Mutating an antibody Fv against an SCP orthologue domain

The target was a bacterial SCP orthologue domain-containing protein from Actinomycetes.

Target sequence: MPAQPIPAEELRAAVEPVRAWLAGEAEQPPRAAVGAAVKTSARWLAQQAPGRSVEVRVPPHVAVQCIAGPRHTRGTPPNVVETDAATWLRLATGTLDWATAAADGKLTASGNRADLSGHLPLSPLSPSGRHRGQKPSPG

Starting Fv, numbered sequentially along each chain: VH: QVQLVQSGAEVKKPGASVKVSCKASGYDFTYSISHWVRQAPGQGLEWMGRISYFTGRTKYAPRLQDRVTMTRDTSTSTVYMELSSLRSEDTAVYYCARDGDDNDDYWGQGTTVTVSS VL: DVVMTQSPLSLPVTLGQPASISCKSSQSVVKYGRYTYLNWFQQRPGQSPRRLIYENSIRDSGVPDRFSGSGSGTDFTLKISRVEAEDVGVYYCMQIVQLPNTFGQGTRLEIK

Here is the predicted structure of the unmutated complex.
Amino acid sequence: MPAQPIPAEELRAAVEPVRAWLAGEAEQPPRAAVGAAVKTSARWLAQQAPGRSVEVRVPPHVAVQCIAGPRHTRGTPPNVVETDAATWLRLATGTLDWATAAADGKLTASGNRADLSGHLPLSPLSPSGRHRGQKPSPG
Amino acid sequence: QVQLVQSGAEVKKPGASVKVSCKASGYDFTYSISHWVRQAPGQGLEWMGRISYFTGRTKYAPRLQDRVTMTRDTSTSTVYMELSSLRSEDTAVYYCARDGDDNDDYWGQGTTVTVSS
Amino acid sequence: DVVMTQSPLSLPVTLGQPASISCKSSQSVVKYGRYTYLNWFQQRPGQSPRRLIYENSIRDSGVPDRFSGSGSGTDFTLKISRVEAEDVGVYYCMQIVQLPNTFGQGTRLEIK
């Protein structure tokens, strides 16, 4: 029973205060702005891909369950993705791709179903390619 | 250990240029903003400008923008500040500072630049 | 440019007594309707500056709880509840709401 659906405009508004920081163009924004962006974006993912087969953790801000499939049961390894706030938001906005984040040790993904690359970036947050350019290939 | 290490003290004549380096180590500063701040003897802090380590884009304080250039070298994790057409009032300690993703504040040790005839 | 005005510029205090430093900005340092883009720095004699407070009121790691920041909009205060000898130095507020970023003039705290 999800709460009120998050509109795409609410997600964009929550992320806007942090975009320049994610692109390396500003200092880290206020802690509350980072928290709001993380919570809203993670909950957006859970809304768009509902399920209990993967847990996404972005401590200390949020943990959500998402992705259809068998839910974790006692005695089996859970499917868990864990990142810090900056890495999560860079994945969500497309500033950083999944393969690069994993290769650089910026996320941990345990379990066979803990690959979110098909769900990121979040479509309302996709960057303008001409305006922002691509993230650099080297980490 | 996170360190910002600046190049050594410089003595310059009026009209010359100076280039100060600031090398970072001990943390991933890929998305950091590097600031340069100077302090004339007995005076307060003056923000000179900043450079995005990731993109190389710069913003300068308007009163210095025609004389200051900031660059970075991603292969050595180093940023540079160059100030041209030096005057005696440019005598100061020049600091680099970086702000990264860890919400911690990092400052170099400062570089004394003395401009005298 | 946003002008940051500190008072007093010189602050002699007795050990163990409180100290209060005012910082006023010429424009709001609040952005996106609620986020405060104001930092406080300490510079001890002969040392590089060190951030004490970010977002107006949040202490950096390792900063003693006798330091606190408060205020809103354009009026901000740094307080030291009980001044210690190690607190001697110059204190700066700085706005990061817009470029160019700007510092206050500094407040020199000394033990009398």
């Amino acid at each position: 029973m999800p709460a009120q659906p998050i509109p795409a405009e609410e997600l964009r508004a929550a992320v806007e205060p942090v975009r320049a920081w994610l692109a390396g163009e500003a200092e880290q924004p206020p802690r509350a702005a980072v928290g709001a962006a993380v919570k809203t974006s993670a909950r957006w993912l859970a809304q768009q891909a509902p399920g209990r087969s993967v847990e996404v953790r972005v401590p200390p801000h949020v943990a959500v369950q998402c992705i259809a499939g068998p839910r974790h049961t006692r005695g089996t390894p859970p499917n868990v993705v864990e990142t810090d706030a900056a890495t999560w938001l860079r994945l969500a906005t497309g500033t950083l791709d999944w393969a690069t984040a994993a290769a650089d040790g910026k996320l941990t993904a345990s379990g066979n179903r803990a690959d979110l690359s098909g769900h990121l970036p979040l479509s309302p947050l996709s960057p303008s390619g001409r305006h922002r350019g691509q993230k650099p290939s080297p980490g | 250990q996170v360190q910002l290490v600046q190049s050594g003290a410089e003595v310059k004549k009026p009209g010359a240029s100076v280039k100060v380096s600031c090398k970072a180590s001990g943390y991933d500063f890929t998305y950091s903003i590097s600031h340069w701040v100077r302090q004339a003897p007995g005076q307060g802090l003056e923000w000179m400008g900043r450079i995005s380590y990731f993109t190389g884009r710069t913003k300068y304080a308007p009163r210095l923008q025609d004389r200051v250039t900031m660059t970075r070298d991603t292969s050595t994790s180093t940023v540079y500040m160059e100030l041209s057409s030096l005057r005696s009032e440019d005598t100061a300690v020049y600091y680099c500072a970086r702000d990264g993703d860890d919400n911690d504040d990092y400052w170099g040790q400062g570089t004394t630049v003395t401009v005298s005839s | 440019d946003v002008v940051m005005t500190q008072s007093p510029l010189s602050l002699p205090v007795t050990l163990g007594q409180p100290a209060s430093i005012s910082c006023k900005s010429s424009q709001s340092v609040v952005k996106y309707g609620r986020y405060t883009y104001l930092n406080w720095f300490q510079q001890r004699p002969g040392q590089s500056p060190r951030r004490l407070i970010y977002e107006n009121s949040i202490r950096d790691s390792g900063v003693p709880d006798r330091f606190s920041g408060s205020g809103s909009g354009t009026d901000f205060t740094l307080k030291i509840s009980r001044v210690e000898a190690e607190d001697v130095g110059v204190y700066y507020c700085m706005q990061i709401v817009q470029l160019p970023n700007t510092f206050g003039q500094g407040t020199r705290l000394e033990i009398k």

All structures and outcomes here were computed rather than measured, and real binding may differ.

With alanine in place of heavy Ile33, in CDR-H1, predicted binding was severely impaired relative to the starting design, which served as the reference. Isoleucine had rested against Gly24, Glu25 and Ala26 in a target loop, whereas the mutant could not be placed reliably on the target. The shorter side chain may have given too little support in this background.

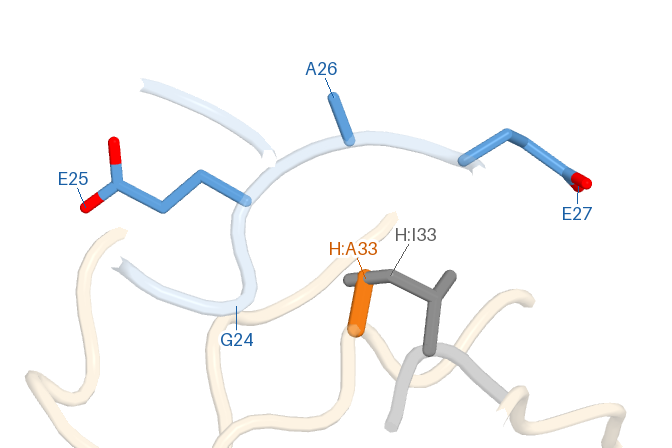
Alanine (new side chain, orange) in place of heavy Ile33 (old, gray), with target Gly24 to Glu27 (blue). Only one of the repeated predictions is pictured each time, with dashes for its possible hydrogen bonds; some don't hold up in repeat predictions, and the text doesn't count them.

Phenylalanine in place of heavy Tyr31, together with asparagine in place of heavy Ile33, made for a far worse predicted binder. The tyrosine had lain against target Arg90. These CDR-H1 mutations removed a hydroxyl there and put a polar amide by the target loop, but no dependable complex emerged to show which mattered.

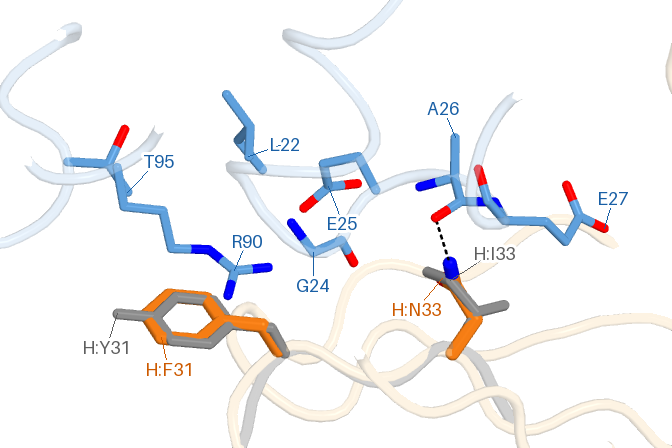
Phenylalanine and asparagine in place of heavy Tyr31 and Ile33, with target Gly24 to Glu27 and Arg90.

With leucine in place of light Tyr35, predicted affinity fell sharply. This CDR-L1 tyrosine had covered target Pro17, Pro30, Ala32 and Ala33, and the mutant's binding position was uncertain. Aromatic rings stack well on prolines, so the smaller, branched leucine probably fitted this patch poorly despite being hydrophobic.

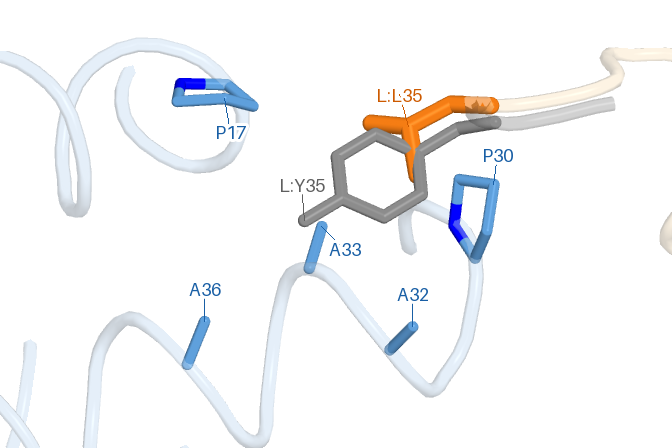
Leucine in place of light Tyr35, with target Pro17, Pro30, Ala32 and Ala33.

For phenylalanine in place of heavy Tyr31 alone, the computed verdict was strongly detrimental. The ring that had met target Arg90 remained, yet no trustworthy complex formed. This mutation was therefore harmful without the asparagine. The result implicated the hydroxyl, although the original contacts showed no hydrogen bond to explain why.

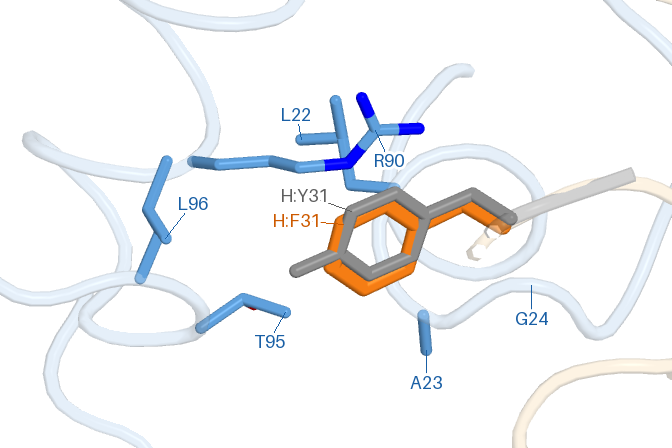
Phenylalanine in place of heavy Tyr31, with target Gly24, Arg90 and Thr95.

When lysine was put in place of heavy Ile33, binding was expected to weaken greatly. The packing on target Gly24 to Ala26 gave way to an unresolved interface. Despite the nearby target glutamates, a long, charged side chain apparently did not fit here.

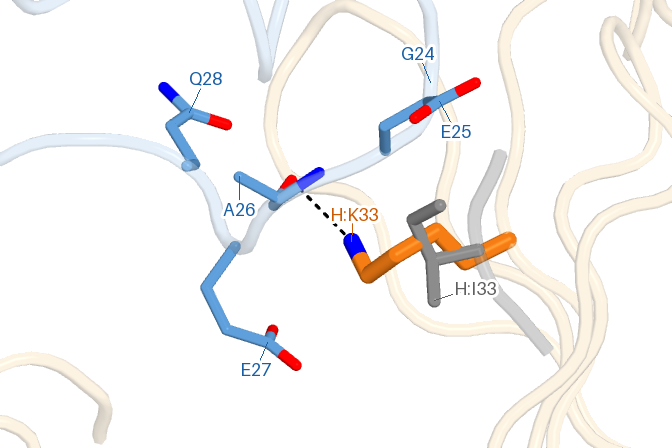
Lysine in place of heavy Ile33, with target Gly24 to Gln28.

In predicted binding, the mutant with phenylalanine in place of light Tyr32 was badly impaired. This CDR-L1 ring had sat on Pro17 in a target helix, and the mutant found no convincing position. Only a hydroxyl had been removed, and the packing alone did not explain so large a loss.

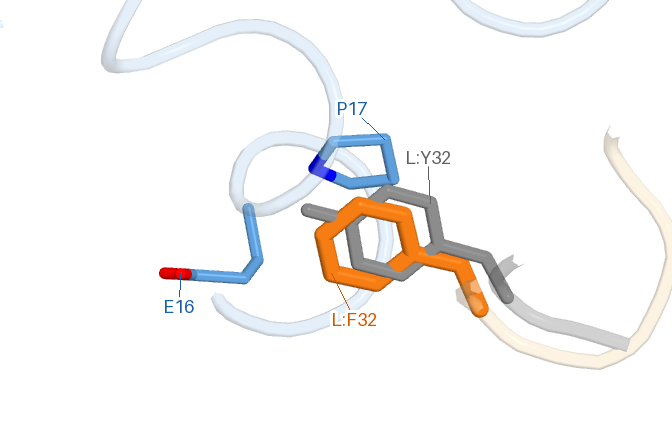
Phenylalanine in place of light Tyr32, with target Glu16 and Pro17.

Tyrosine in place of heavy Phe54, with proline in place of heavy Asp101, made for a much poorer predicted binder. Phe54, in CDR-H2, had only grazed target Ala23, while Asp101, in CDR-H3, had touched target Ala86 and formed a salt bridge with Arg90. Proline removes that charge and constrains the backbone, making it a plausible culprit, but the mutations were not separated and their complex was unreliable.

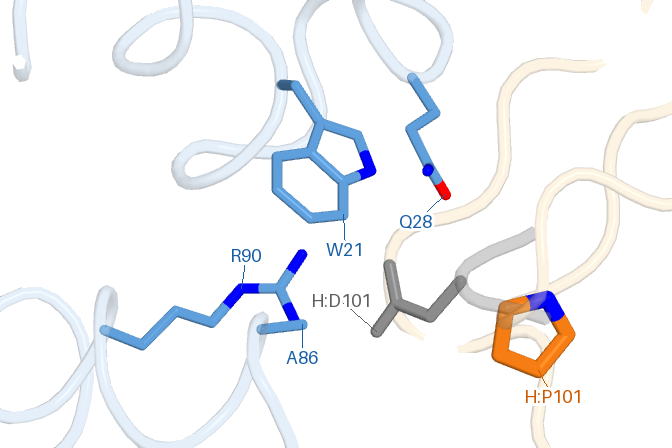
Proline in place of heavy Asp101, with target Trp21, Gln28, Ala86 and Arg90.

With serine in place of heavy Asp99, in CDR-H3, predicted affinity improved, and this mutant became the reference. Aspartate had brushed target Glu27 and Gln28, whereas serine brushed only Glu27. Removing a negative charge beside a glutamate probably eased repulsion. The gain came even though heavy Arg50 lost its salt bridge to target Glu27 and light Tyr35 lost its packing against target Pro17.

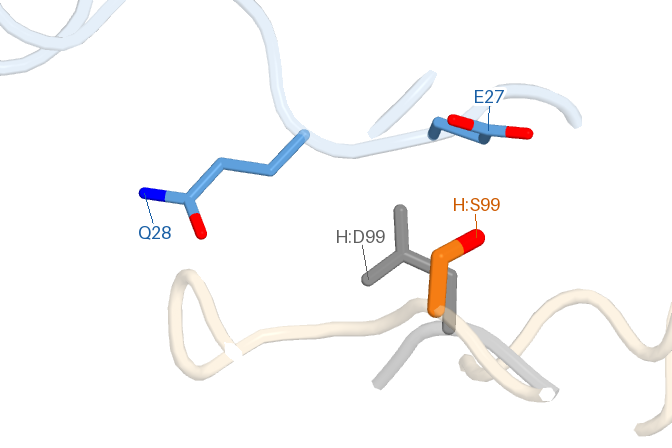
Serine in place of heavy Asp99, with target Glu27 and Gln28.

Tryptophan in place of heavy Asp101 was predicted to be detrimental. In the new reference, the aspartate had touched target Trp21 and Ala86, hydrogen-bonded to Trp21 and paired with the charge of Arg90. Tryptophan lay against Ala86 and Arg90 without either polar interaction, and heavy Ile33 slipped off target Glu27. Bulk seemed a poor substitute for charge pairing.

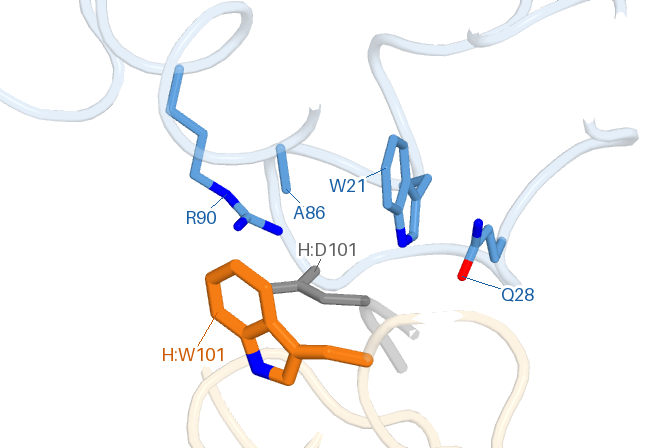
Tryptophan in place of heavy Asp101, with target Trp21, Gln28, Ala86 and Arg90.

When threonine was put in place of heavy Ile33 and tyrosine in place of light Ile96, binding was expected to weaken. Ile33 had spanned target Glu25 to Glu27; threonine touched Ala26 and hydrogen-bonded to the backbone of Gly24 and Ala26. In CDR-L3, tyrosine turned a marginal contact with target Glu27 into packing. Heavy Arg50 reached target Ala26, but heavy Tyr31 left target Gly24 and light Ile58 left target Arg31. The new hydrogen bonds may not have repaid the cost of burying polar groups, though neither mutation could be blamed individually.

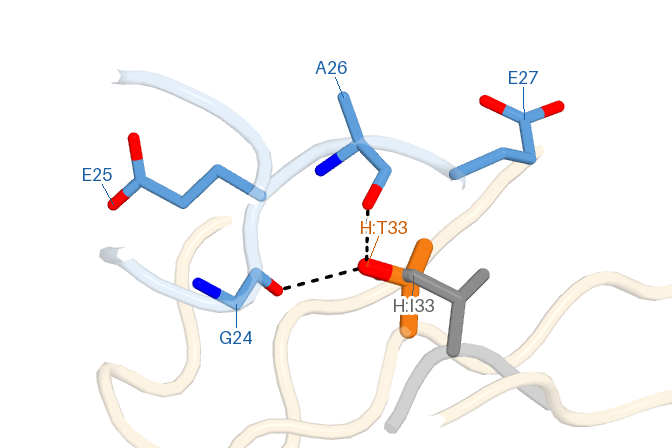
Threonine in place of heavy Ile33, with target Gly24 to Glu27.

With glutamine in place of heavy Asp101 and tyrosine in place of heavy Asn103, predicted binding was essentially unchanged, so the reference stayed. Glutamine gave up the bonds to target Trp21 and Arg90 and merely skimmed Gln28 and Asp84. Tyrosine kept the asparagine's packing and backbone hydrogen bond with target Gln28, adding packing on Arg31 and hydrogen bonds to the backbone of Pro29 and Arg31. Light Tyr54 also gained a hydrogen bond to target Arg31. Gains and losses within CDR-H3 may have cancelled.

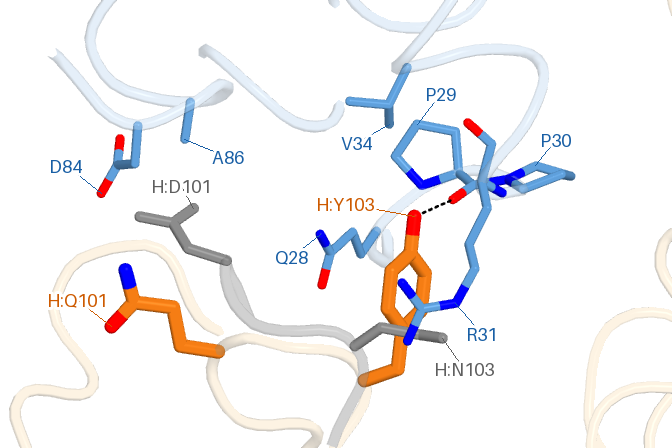
Glutamine and tyrosine in place of heavy Asp101 and Asn103, with target Gln28 to Arg31, Asp84 and Ala86.

Tryptophan in place of heavy Ile33, with glutamine in place of heavy Asn103, made for a far weaker predicted binder. The old residues had together held target Glu25 to Gln28, and the mutant had no well-defined bound position. The large indole may have crowded that loop, but the glutamine could also have contributed.

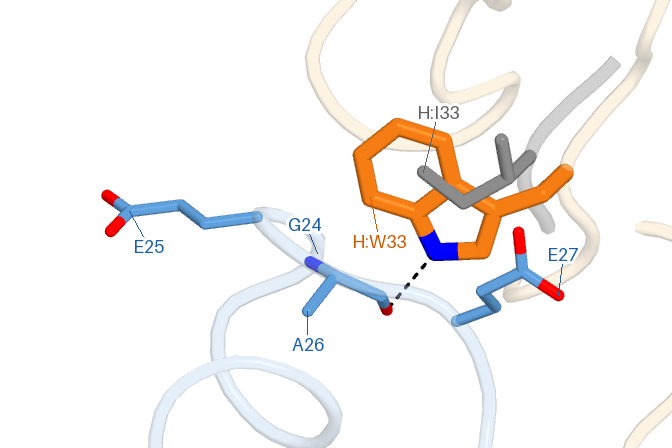
Tryptophan in place of heavy Ile33, with target Gly24 to Glu27.

With alanine in place of heavy Ile33 and phenylalanine in place of heavy Tyr53, predicted affinity rose, and both mutations entered the reference. Alanine kept only the contact with target Ala26. In CDR-H2, phenylalanine lightly touched target Gly24, where tyrosine had made no consistent contact. Heavy Tyr31 left target Gly24, but heavy Ser52 settled against it and hydrogen-bonded to the backbone of target Ala23, while heavy Arg50 met target Glu25. CDR-H2 thus seemed to sit closer. Since the same alanine had been very damaging in the starting design, its effect apparently depended on heavy Ser99, Phe53 or both.

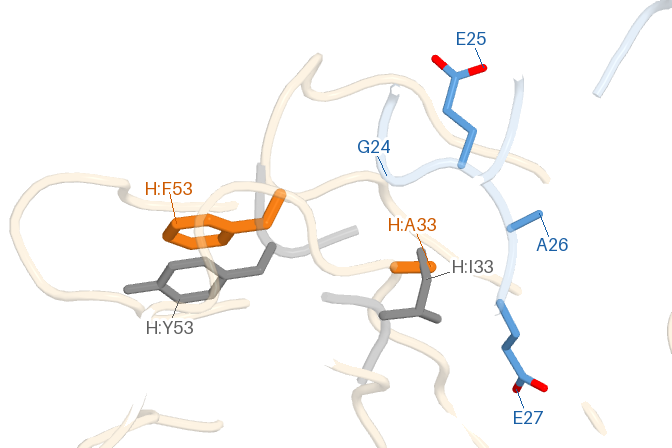
Alanine and phenylalanine in place of heavy Ile33 and Tyr53, with target Gly24 to Glu27.

For methionine in place of light Tyr35 and valine in place of light Glu55, the computed verdict was heavily unfavorable. Tyrosine had covered target Pro30, Ala32 and Ala33, while the CDR-L2 glutamate had touched Pro30 and hydrogen-bonded to the backbone of Arg31. The mutant gave no credible complex, perhaps because it lacked both the flat ring and the hydrogen-bond acceptor.

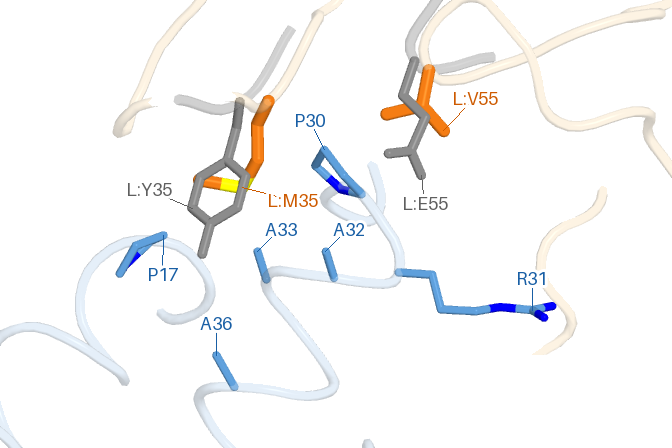
Methionine and valine in place of light Tyr35 and Glu55, with target Pro17 and Pro30 to Ala33.

When lysine was put in place of heavy His35, in CDR-H1, binding was expected to strengthen, and the mutant became the reference. Histidine had scarcely reached target Glu27, whereas lysine lay against it and formed a salt bridge. The longer, positive side chain probably accounted for the gain, outweighing the lost packing of light Tyr54 on target Arg31.

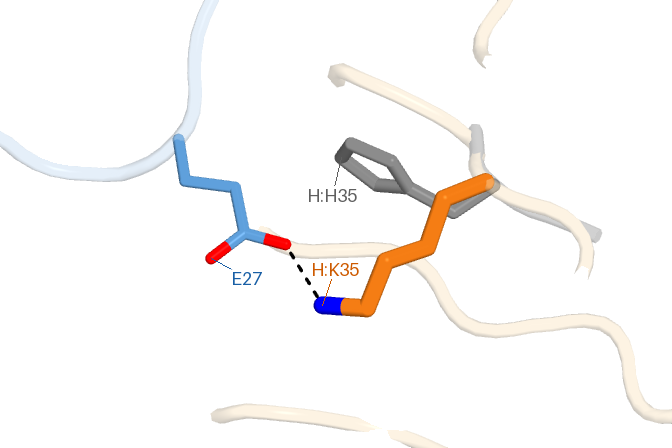
Lysine in place of heavy His35, with target Glu27.

With isoleucine back in place of heavy Ala33, predicted binding was about the same, and the reference kept alanine. Contact widened from target Ala26 to include Glu25 and Glu27, and heavy Arg50 exchanged packing on Glu25 for a salt bridge. However, heavy Lys35 lost its packing on target Glu27, and heavy Ser52 its bond to target Ala23. The extra bulk seemed to displace about as much as it added.

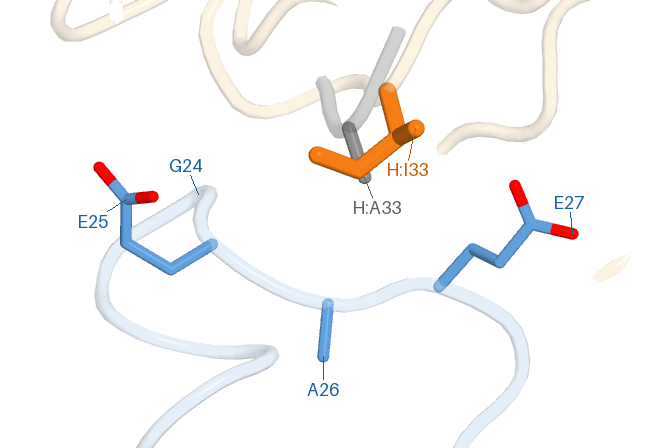
Isoleucine in place of heavy Ala33, with target Gly24 to Glu27.

The best design overall carried heavy Ala33, Lys35, Phe53 and Ser99, with the light chain unchanged. It was predicted to bind far better than the start, through a confidently modelled interface.

Final Fv: VH: QVQLVQSGAEVKKPGASVKVSCKASGYDFTYSASKWVRQAPGQGLEWMGRISFFTGRTKYAPRLQDRVTMTRDTSTSTVYMELSSLRSEDTAVYYCARSGDDNDDYWGQGTTVTVSS VL: DVVMTQSPLSLPVTLGQPASISCKSSQSVVKYGRYTYLNWFQQRPGQSPRRLIYENSIRDSGVPDRFSGSGSGTDFTLKISRVEAEDVGVYYCMQIVQLPNTFGQGTRLEIK

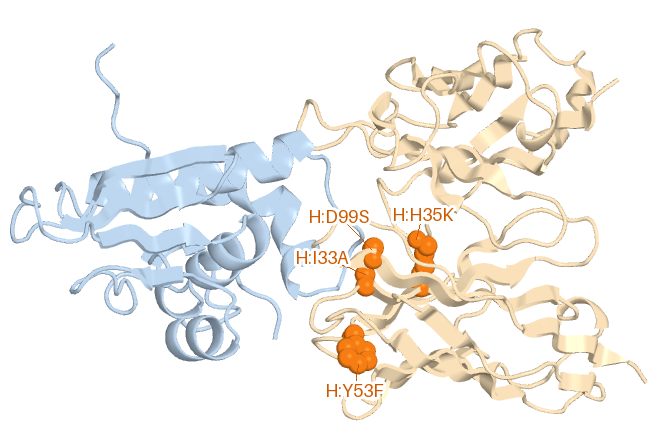
The whole final complex, with the target pale blue, the binder pale orange and side chains that differ from the start as orange spheres.

The predictions favored a binder that complemented the target's acidic loop. Heavy Lys35 paired with target Glu27, with neutral serine preferred to aspartate at nearby heavy position 99, while heavy Arg50, Ser52, Thr55 and Arg57 held target Ala23 to Glu25. Heavy position 33 suited a modest nonpolar residue: isoleucine, or alanine once Ser99 and Phe53 were present. Lysine there was disfavored, as were double mutants containing asparagine, threonine or tryptophan at that position.

Toward the target's basic residues, the favored design presented heavy Asp28 to Lys106, and heavy Tyr31 and Asp101 to Arg90. Replacing Asp101 came without a predicted cost only when glutamine there accompanied heavy Tyr103. The target's prolines were covered by light Tyr32, Tyr35 and Tyr37, with light Glu55 bonding to the backbone of target Arg31. The predictions argued against trading the ring of light Tyr35 for an aliphatic chain, and against removing the hydroxyl from heavy Tyr31 or light Tyr32.